Student: The target is a DUF4258 domain-containing protein from Hyphomicrobiales: MSNIIPMKAPQPKKLSRQEFKNHVLKLLETGQVKVTAHLRRDHPERAISFRQIEMCLEKGTVQTDPFLNAYGNWQGEIYRHMAGQELIVVAALEWEEQVIVITAFEP

The starting nanobody, numbered sequentially along its chain, is: QVQLQESGGGLVQPGGSLRLSCAASGDVESIVRIGWYRQSPGKQRELVATINSLGYPNHVYSVKGRFTISRENAKNAWYLQMNSLKPEDTGVYYCHARLHDGEDSWGQGTQVTVSS

Here is the predicted structure of the unmutated complex.
């Protein structure tokens, strides 16, 4: 008897906008999202809440092609407009581990 | 910081039901995920179910169809409804919170005993 844990899929060499979004959604559904400390400190008076970031990750659109960043992680920008507010979330995928929210801002 | 308090454990016969509660206080808006874990004697703590801050639940195979994790939106409280309990479900059940900064918070645990 063995309890085989499926191996994590290797990180692809190419990633479309839709594939990037699909992986973000999968990790979001299991709560595998981390927001960097820098983001929390920079805008206390205009604080973009975790809930706003979360909704942008879920409902927003990847409008530019993802790219491999300096750390070797797929990085993309997710855009959402609602209720008179625009938000861009810059996110990177630690492949099948978590979404790292690098920054968020109102364009 | 988030503080967690479990309740609802107890002794129940096989086939019975219990509902565990987890109440959170402190910076509850930072929670990205709530989970229930359990630890049986002589074994490692294991995941039972999670629910993210958007309300998406996930249950491990061994409890799927018998246990249901849920959230009480207005009260910063989460529940684990446990039905069709089996002796192998016996253990200490812990509420866990993952925060968006990567930190973890744990409750003290509540004992569930299913006697055959």
């Amino acid at each position: 008897m063995s309890n085989i844990i499926p191996m994590k899929a290797p990180q692809p060499k190419k990633l479309s906008r839709q594939e990037f979004k699909n992986h973000v959604l999968k990790l979001l559904e299991t709560g595998q999202v981390k927001v960097t400390a820098h983001l929390r400190r920079d805008h206390p008076e205009r604080a973009i809440s975790f809930r706003q970031i979360e909704m942008c990750l879920e409902k927003g659109t990847v409008q530019t092609d993802p790219f491999l960043n300096a750390y070797g992680n797929w990085q993309g920008e997710i855009y959402r407009h609602m209720a008179g507010q625009e938000l861009i979330v810059v996110a990177a995928l630690e492949w099948e581990e978590q979404v790292i929210v690098i920054t968020a801002f109102e364009p | 910081q988030v503080q967690l308090q479990e309740s609802g454990g107890g002794l129940v016969q096989p086939g019975g039901s219990l509902r565990l509660s987890c109440a959170a206080s402190g910076d509850v808006e930072s929670i990205v995920r709530i989970g229930w874990y359990r630890q049986s004697p002589g074994k490692q703590r294991e995941l039972v179910a999670t629910i993210n801050s958007l309300g998406y639940p996930n249950h491990v195979y061994s409890v799927k169809g018998r246990f249901t994790i849920s959230r009480e939106n207005a009260k910063n409280a989460w529940y684990l409804q446990m039905n069709s309990l089996k002796p192998e479900d016996t253990g200490v059940y812990y509420c866990h919170a993952r925060l968006h900064d990567g930190e973890d918070s744990w409750g003290q645990g509540t004992q569930v005993t299913v006697s055959s």

Tutor: Every structure and every effect on binding here is computed, not measured.

Student: The first candidate changes binder His100 to Phe in CDR3. The histidine rests against target Val35, Arg40 and Phe50, with a backbone-to-backbone hydrogen bond to Val35. What happens?

Tutor: Predicted affinity rises, making this the incumbent, the design that subsequent candidates build on and are compared with. Phe100 keeps the same contacts, so its less polar ring probably suits target Val35 and Phe50 better.

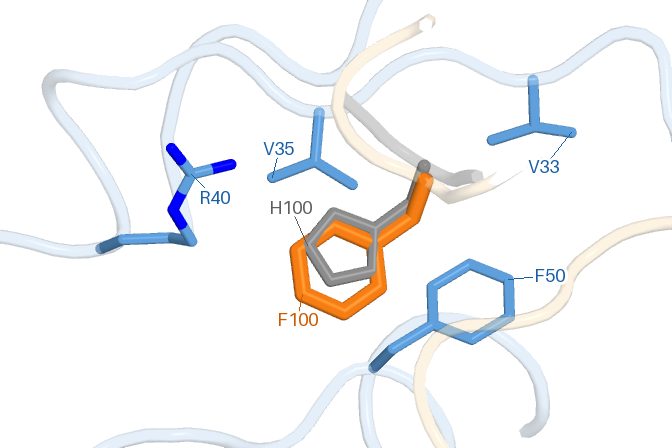
Binder His100 to Phe beside target Val33, Val35, Arg40 and Phe50, with the old side chain gray, the new one orange and target residues blue. Each close-up shows one of several predicted models, with close polar atoms joined by dashes; only those that persist from model to model count as bonds in the text.

Student: What about binder Arg33 to Gln in CDR1? The arginine hydrogen-bonds to the backbone of target Thr30.

Tutor: Computed binding goes down sharply, and the incumbent stays. No reliable bound arrangement emerges. Glutamine may be too short to reach that backbone, but one lost bond hardly explains such a drop.

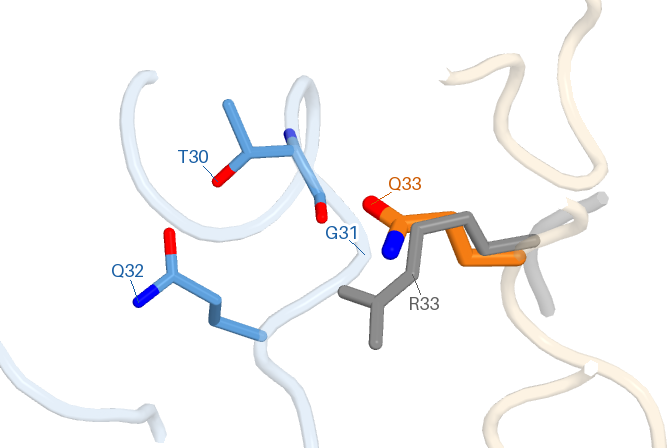
Binder Arg33 to Gln, with target Thr30, Gly31 and Gln32.

Student: Next come binder Ser53 to Gly in CDR2 and Asp101 to Ser in CDR3. Ser53 hydrogen-bonds to target Glu54, while Asp101 lies against target Arg40 in a salt bridge.

Tutor: This is expected to be a stronger binder, and both substitutions carry forward. Gly53 only grazes target Arg51 and Glu54, and Ser101 target Lys34 and Arg40, while binder Tyr56 gains packing against target Glu58. Perhaps the old polar contacts do not repay the cost of shedding water.

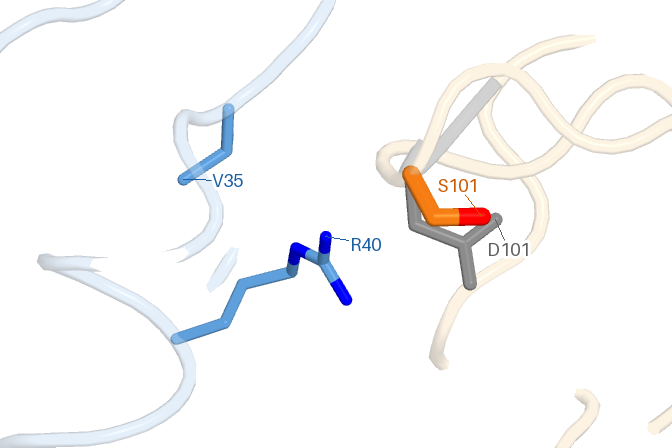
Binder Asp101 to Ser, with target Val35 and Arg40.

Student: Suppose the binder takes Ser30 to Tyr, Asn52 to Asp and Ser101 to Asp. Ser30 brushes target Phe50, and Ser101 target Lys34 and Arg40. Asn52 hydrogen-bonds to the backbone of target Leu28 and Glu29 and leans on the latter.

Tutor: By the model, it is far less likely to bind, so none is kept. Its placement on the target is uncertain. Asp52 might be repelled by backbone oxygens and target Glu29, though any of the three could be responsible.

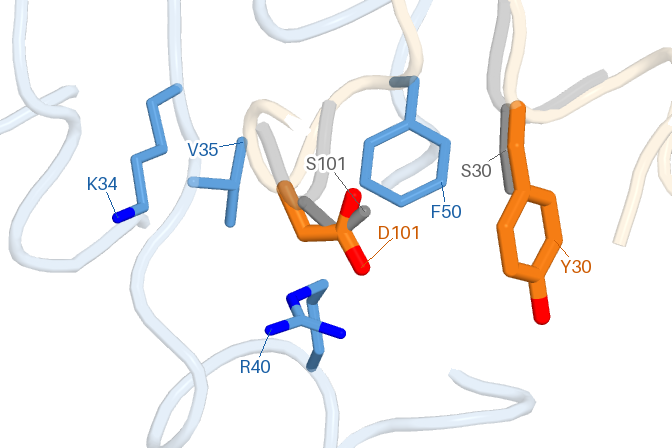
Binder Ser30 to Tyr and Ser101 to Asp, overlaid on the incumbent's pose, with target Lys34, Val35, Arg40 and Phe50.

Student: And binder Ile31 to Asp, Gly53 to Lys and Ser101 to Trp? Ile31 has no consistent contact, Gly53 skims target Arg51 and Glu54, and Ser101 skims target Lys34 and Arg40.

Tutor: Predicted affinity falls steeply, leaving the incumbent in place. There is no trustworthy complex to inspect, so crowding by the two larger side chains is only a guess.

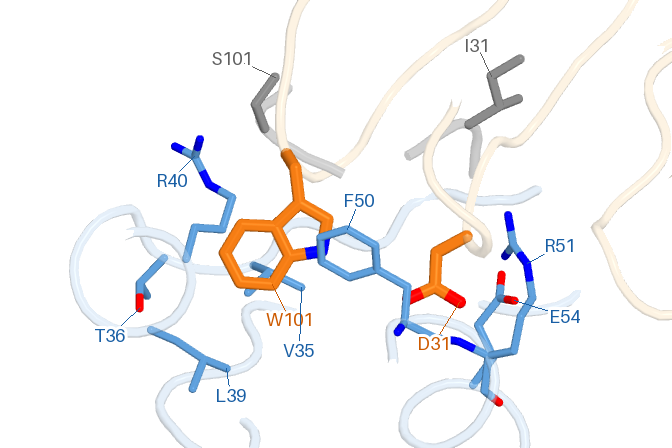
Binder Ser101 to Trp and Ile31 to Asp, overlaid on the incumbent's pose, with target Val35, Thr36, Leu39, Arg40, Phe50, Arg51 and Glu54.

Student: How do binder Val32 to Asn, Arg33 to Phe and Gly53 to Ser fare? Val32 and Arg33 sit against target Gly31, Arg33 bonds to target Thr30's backbone, and Gly53 grazes target Arg51 and Glu54.

Tutor: Computed binding goes down, and the candidate is dropped. Asn32 hydrogen-bonds to the backbone of target Gly31 and Val33, and Ser53 to target Glu54. However, Phe33 keeps only the packing, and binder Asn52 stops leaning on target Glu29. These losses may outweigh the new bonds.

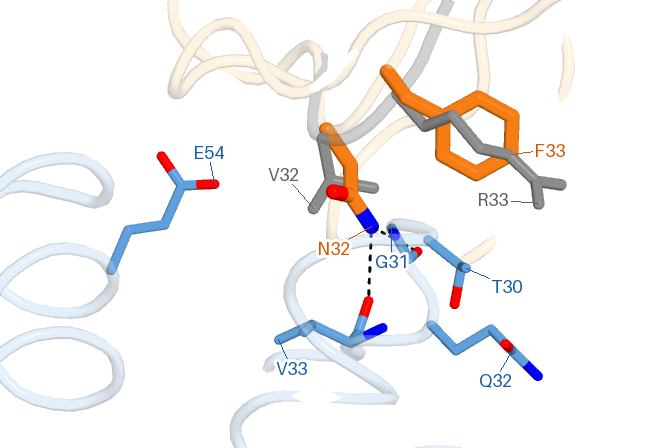
Binder Val32 to Asn and Arg33 to Phe, with target Thr30, Gly31, Gln32, Val33 and Glu54.

Student: What if binder Val32 to Asn comes with Asn52 to Thr? Val32 touches target Gly31, and Asn52 has its backbone bonds to target Leu28 and Glu29.

Tutor: Predicted affinity is higher, giving a new incumbent. Asn32 still touches target Gly31 and bonds to the backbone there and at Val33, while Thr52 rests on target Thr30. Binder Arg33 shifts its backbone bond from target Thr30 to Gly31, and binder Asn58 gains one to target Glu29. The pair plausibly fits this exposed backbone better, though neither earns the credit alone.

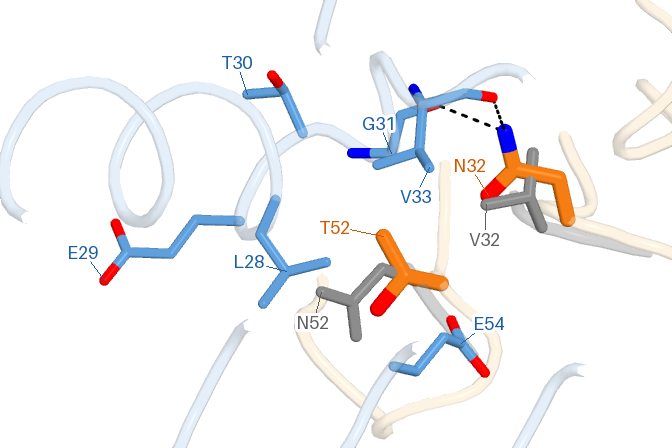
Binder Val32 to Asn and Asn52 to Thr, with target Leu28, Glu29, Thr30, Gly31, Val33 and Glu54.

Student: Consider binder Thr52 to Ala and Leu54 to Phe. Thr52 contacts target Thr30, and Leu54 nestles against Leu28, Glu54 and Glu58 on the target's helices.

Tutor: A much weaker binder is expected, so the incumbent holds. Phe54 adds target Met55, but Ala52 makes only glancing contacts. Binder Tyr56 loses its packing with target Glu58, and binder Asn58 its bond to target Glu29. Shrinking one side chain while enlarging the other may unseat CDR2.

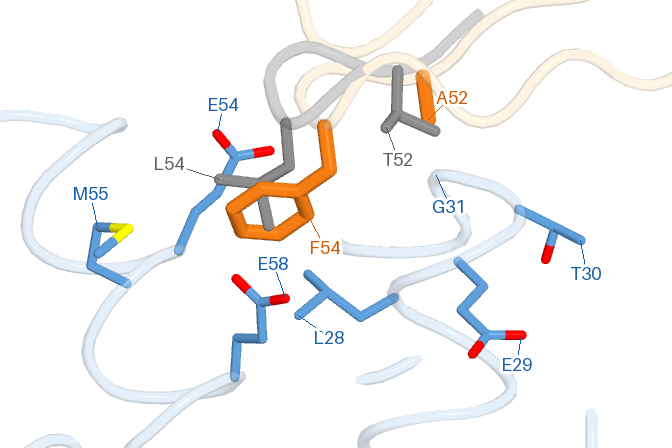
Binder Leu54 to Phe and Thr52 to Ala, with target Leu28, Glu29, Thr30, Gly31, Glu54, Met55 and Glu58.

Student: Another candidate has binder Glu29 to Asp, Arg33 to Val and Pro57 to Thr. The glutamate brushes target Phe50, the arginine touches and hydrogen-bonds to target Gly31, and the proline has no lasting contact.

Tutor: Computed binding goes up, and all three join the incumbent. Binder Val33 touches target Gly31 without the bond, binder Asn32 loses its packing there, and Asp29 and Thr57 remain peripheral. The contacts do not explain the gain, but arginine is evidently dispensable here.

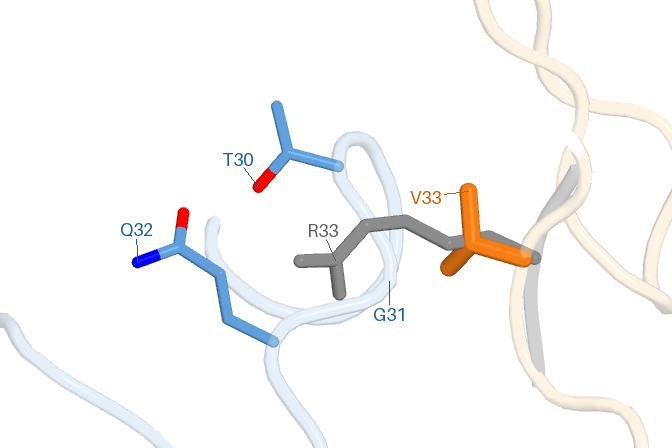
Binder Arg33 to Val, with target Thr30, Gly31 and Gln32.

Student: What of binder Asn58 to Leu and Phe100 to Met? Asn58 bonds to target Glu29's backbone, and Phe100 now lies against target Val33, Val35, Phe50 and Glu54.

Tutor: Predicted affinity is far lower, and neither is retained. Leu58 cannot make that bond and just brushes target Thr30. Met100 keeps the backbone bond to target Val35 but packs only against Arg40 and Phe50. Both the missing bond and the missing ring could matter.

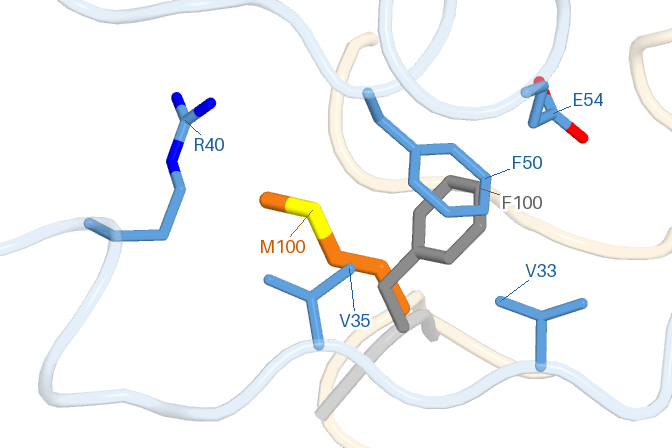
Binder Phe100 to Met, with target Val33, Val35, Arg40, Phe50 and Glu54.

Student: And binder Asn32 to His alone? The asparagine bonds to the backbone of target Gly31 and Val33.

Tutor: The model makes this less likely to bind, so Asn32 stays. Histidine keeps those bonds and adds packing on both residues, but binder Thr52 loses contact with target Thr30, and binder Leu54 with target Met55. The bulkier ring may nudge CDR2 away.

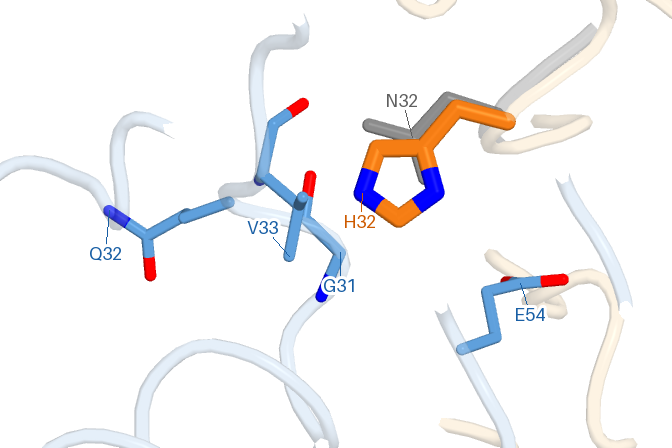
Binder Asn32 to His, with target Gly31, Gln32, Val33 and Glu54.

Student: How about binder Gly53 to Ser with Asn58 to Lys? Gly53 scarcely meets target Glu54, and Asn58 bonds to target Glu29's backbone.

Tutor: Predicted affinity is about the same, and the incumbent remains. Ser53 hydrogen-bonds to target Glu54, while Lys58 finds no stable partner. The changes may cancel, or neither bond may be worth much.

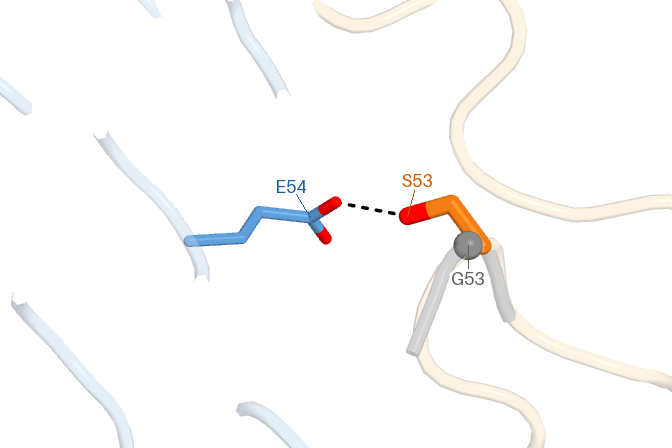
Binder Gly53 to Ser, with target Glu54.

Student: Now take binder Asn32 to Asp, Phe100 to Gln and Ser101 to Gly. Asn32 bonds to target Gly31 and Val33, Phe100 covers target Val33, Val35, Phe50 and Glu54, and Ser101 grazes target Lys34.

Tutor: Computed binding goes down a long way, and all three are discarded. No dependable pose is found. Aspartate's side chain cannot donate hydrogen bonds to backbone oxygens, and glutamine probably suits a hydrophobic patch poorly, but their effects cannot be separated.

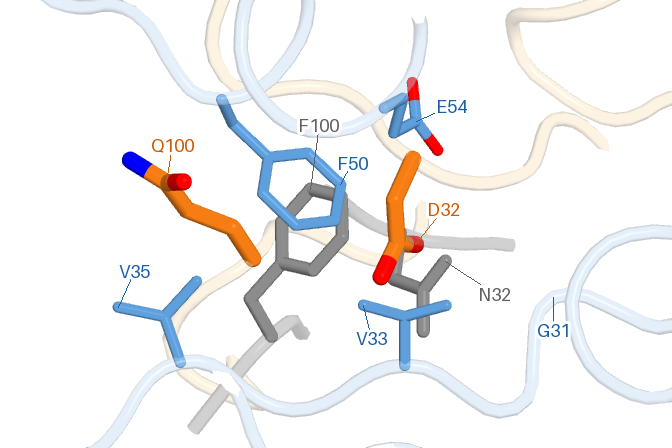
Binder Phe100 to Gln and Asn32 to Asp, with target Gly31, Val33, Val35, Phe50 and Glu54.

Student: What does binder Gly53 to Ser do by itself, given glycine's faint contact with target Glu54?

Tutor: Computed binding is essentially unchanged, so Gly53 stays. Serine bonds to target Glu54, and binder Asn32 and Thr52 settle against target Gly31, but binder Leu54 loses target Met55. This hints that the earlier gain owes more to Asp101 to Ser, and that Asn58 to Lys costs little.

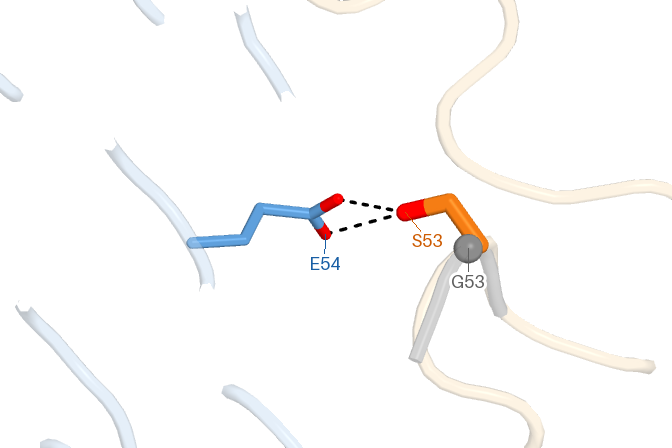
Binder Gly53 to Ser beside target Glu54.

Student: What follows from binder Tyr56 to Ala, Arg98 to Asn and Phe100 to His? Tyr56 lies against target Glu29 and Glu58, hydrogen-bonding to the latter. Arg98 bonds to the backbone of target Thr30 and Gly31, and Phe100 covers the patch around target Phe50.

Tutor: Predicted affinity falls heavily, and the incumbent stands. Ala56 retains only target Glu29, and Asn98 hardly reaches target Gly31. His100 hydrogen-bonds to target Glu54 but loses target Val33, and binder Leu54 leaves target Leu28. Weakening several contacts together probably explains the size of the drop.

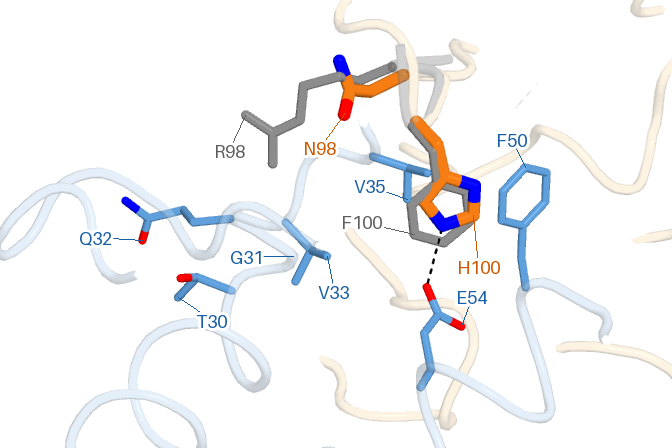
Binder Phe100 to His and Arg98 to Asn, with target Thr30, Gly31, Gln32, Val33, Val35, Phe50 and Glu54.

Student: And binder Thr52 to Asn with Ser101 to Asp? Thr52 rests on target Thr30, and Ser101 skims target Lys34.

Tutor: This is expected to be a weaker binder and is set aside. Asn52 bonds to target Leu28's backbone, while Asp101 only brushes target Lys34 and Val35, with no salt bridge. Binder Leu54 and Tyr56 lose packing against target Met55 and Glu58, respectively, which may account for the decline.

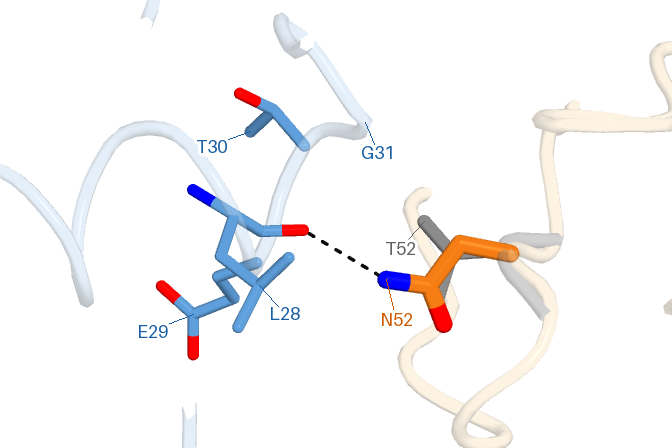
Binder Thr52 to Asn, with target Leu28, Glu29, Thr30 and Gly31.

Student: Which design comes out best overall?

Tutor: The incumbent, which differs from the start by carrying Asp29, Asn32, Val33, Thr52, Gly53, Thr57, Phe100 and Ser101. Its predicted affinity is far higher, and its interface is modelled with confidence. Its sequence is: QVQLQESGGGLVQPGGSLRLSCAASGDVDSINVIGWYRQSPGKQRELVATITGLGYTNHVYSVKGRFTISRENAKNAWYLQMNSLKPEDTGVYYCHARLFSGEDSWGQGTQVTVSS

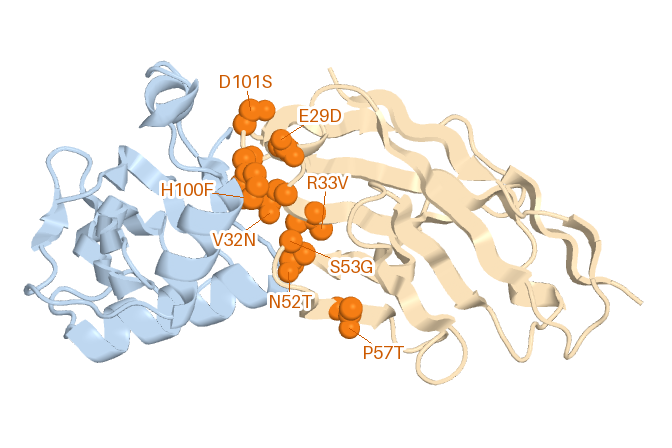
The whole final complex, with the target pale blue, the binder pale orange and side chains that differ from the start as orange spheres.

Student: So what does this target want from a binder?

Tutor: The predictions favor a nonpolar aromatic ring at binder position 100, covering target Val33, Val35 and Phe50. That is the only gain traced to a single substitution. Along the target's backbone from Glu29 to Val33, they favor hydrogen-bond donors, namely binder Asn32 and Arg98, with Asn58 apparently more replaceable. Compact binder Val33 and Thr52 pack along the same stretch, while binder Leu54 and Tyr56 supply an aliphatic side chain and a hydrogen-bonding ring against the target's helices. Binder position 53 accepts glycine or serine, and serine seems preferable to aspartate at 101.

The predictions disfavor glutamine at binder position 33 and histidine at 32. Less certainly, since these come in combinations, they disfavor aspartate at 32 or 52, extra bulk at 54, large residues at 53 or 101, and shortening Tyr56 or Arg98. An added contact seems to bring little when neighboring packing is lost in exchange.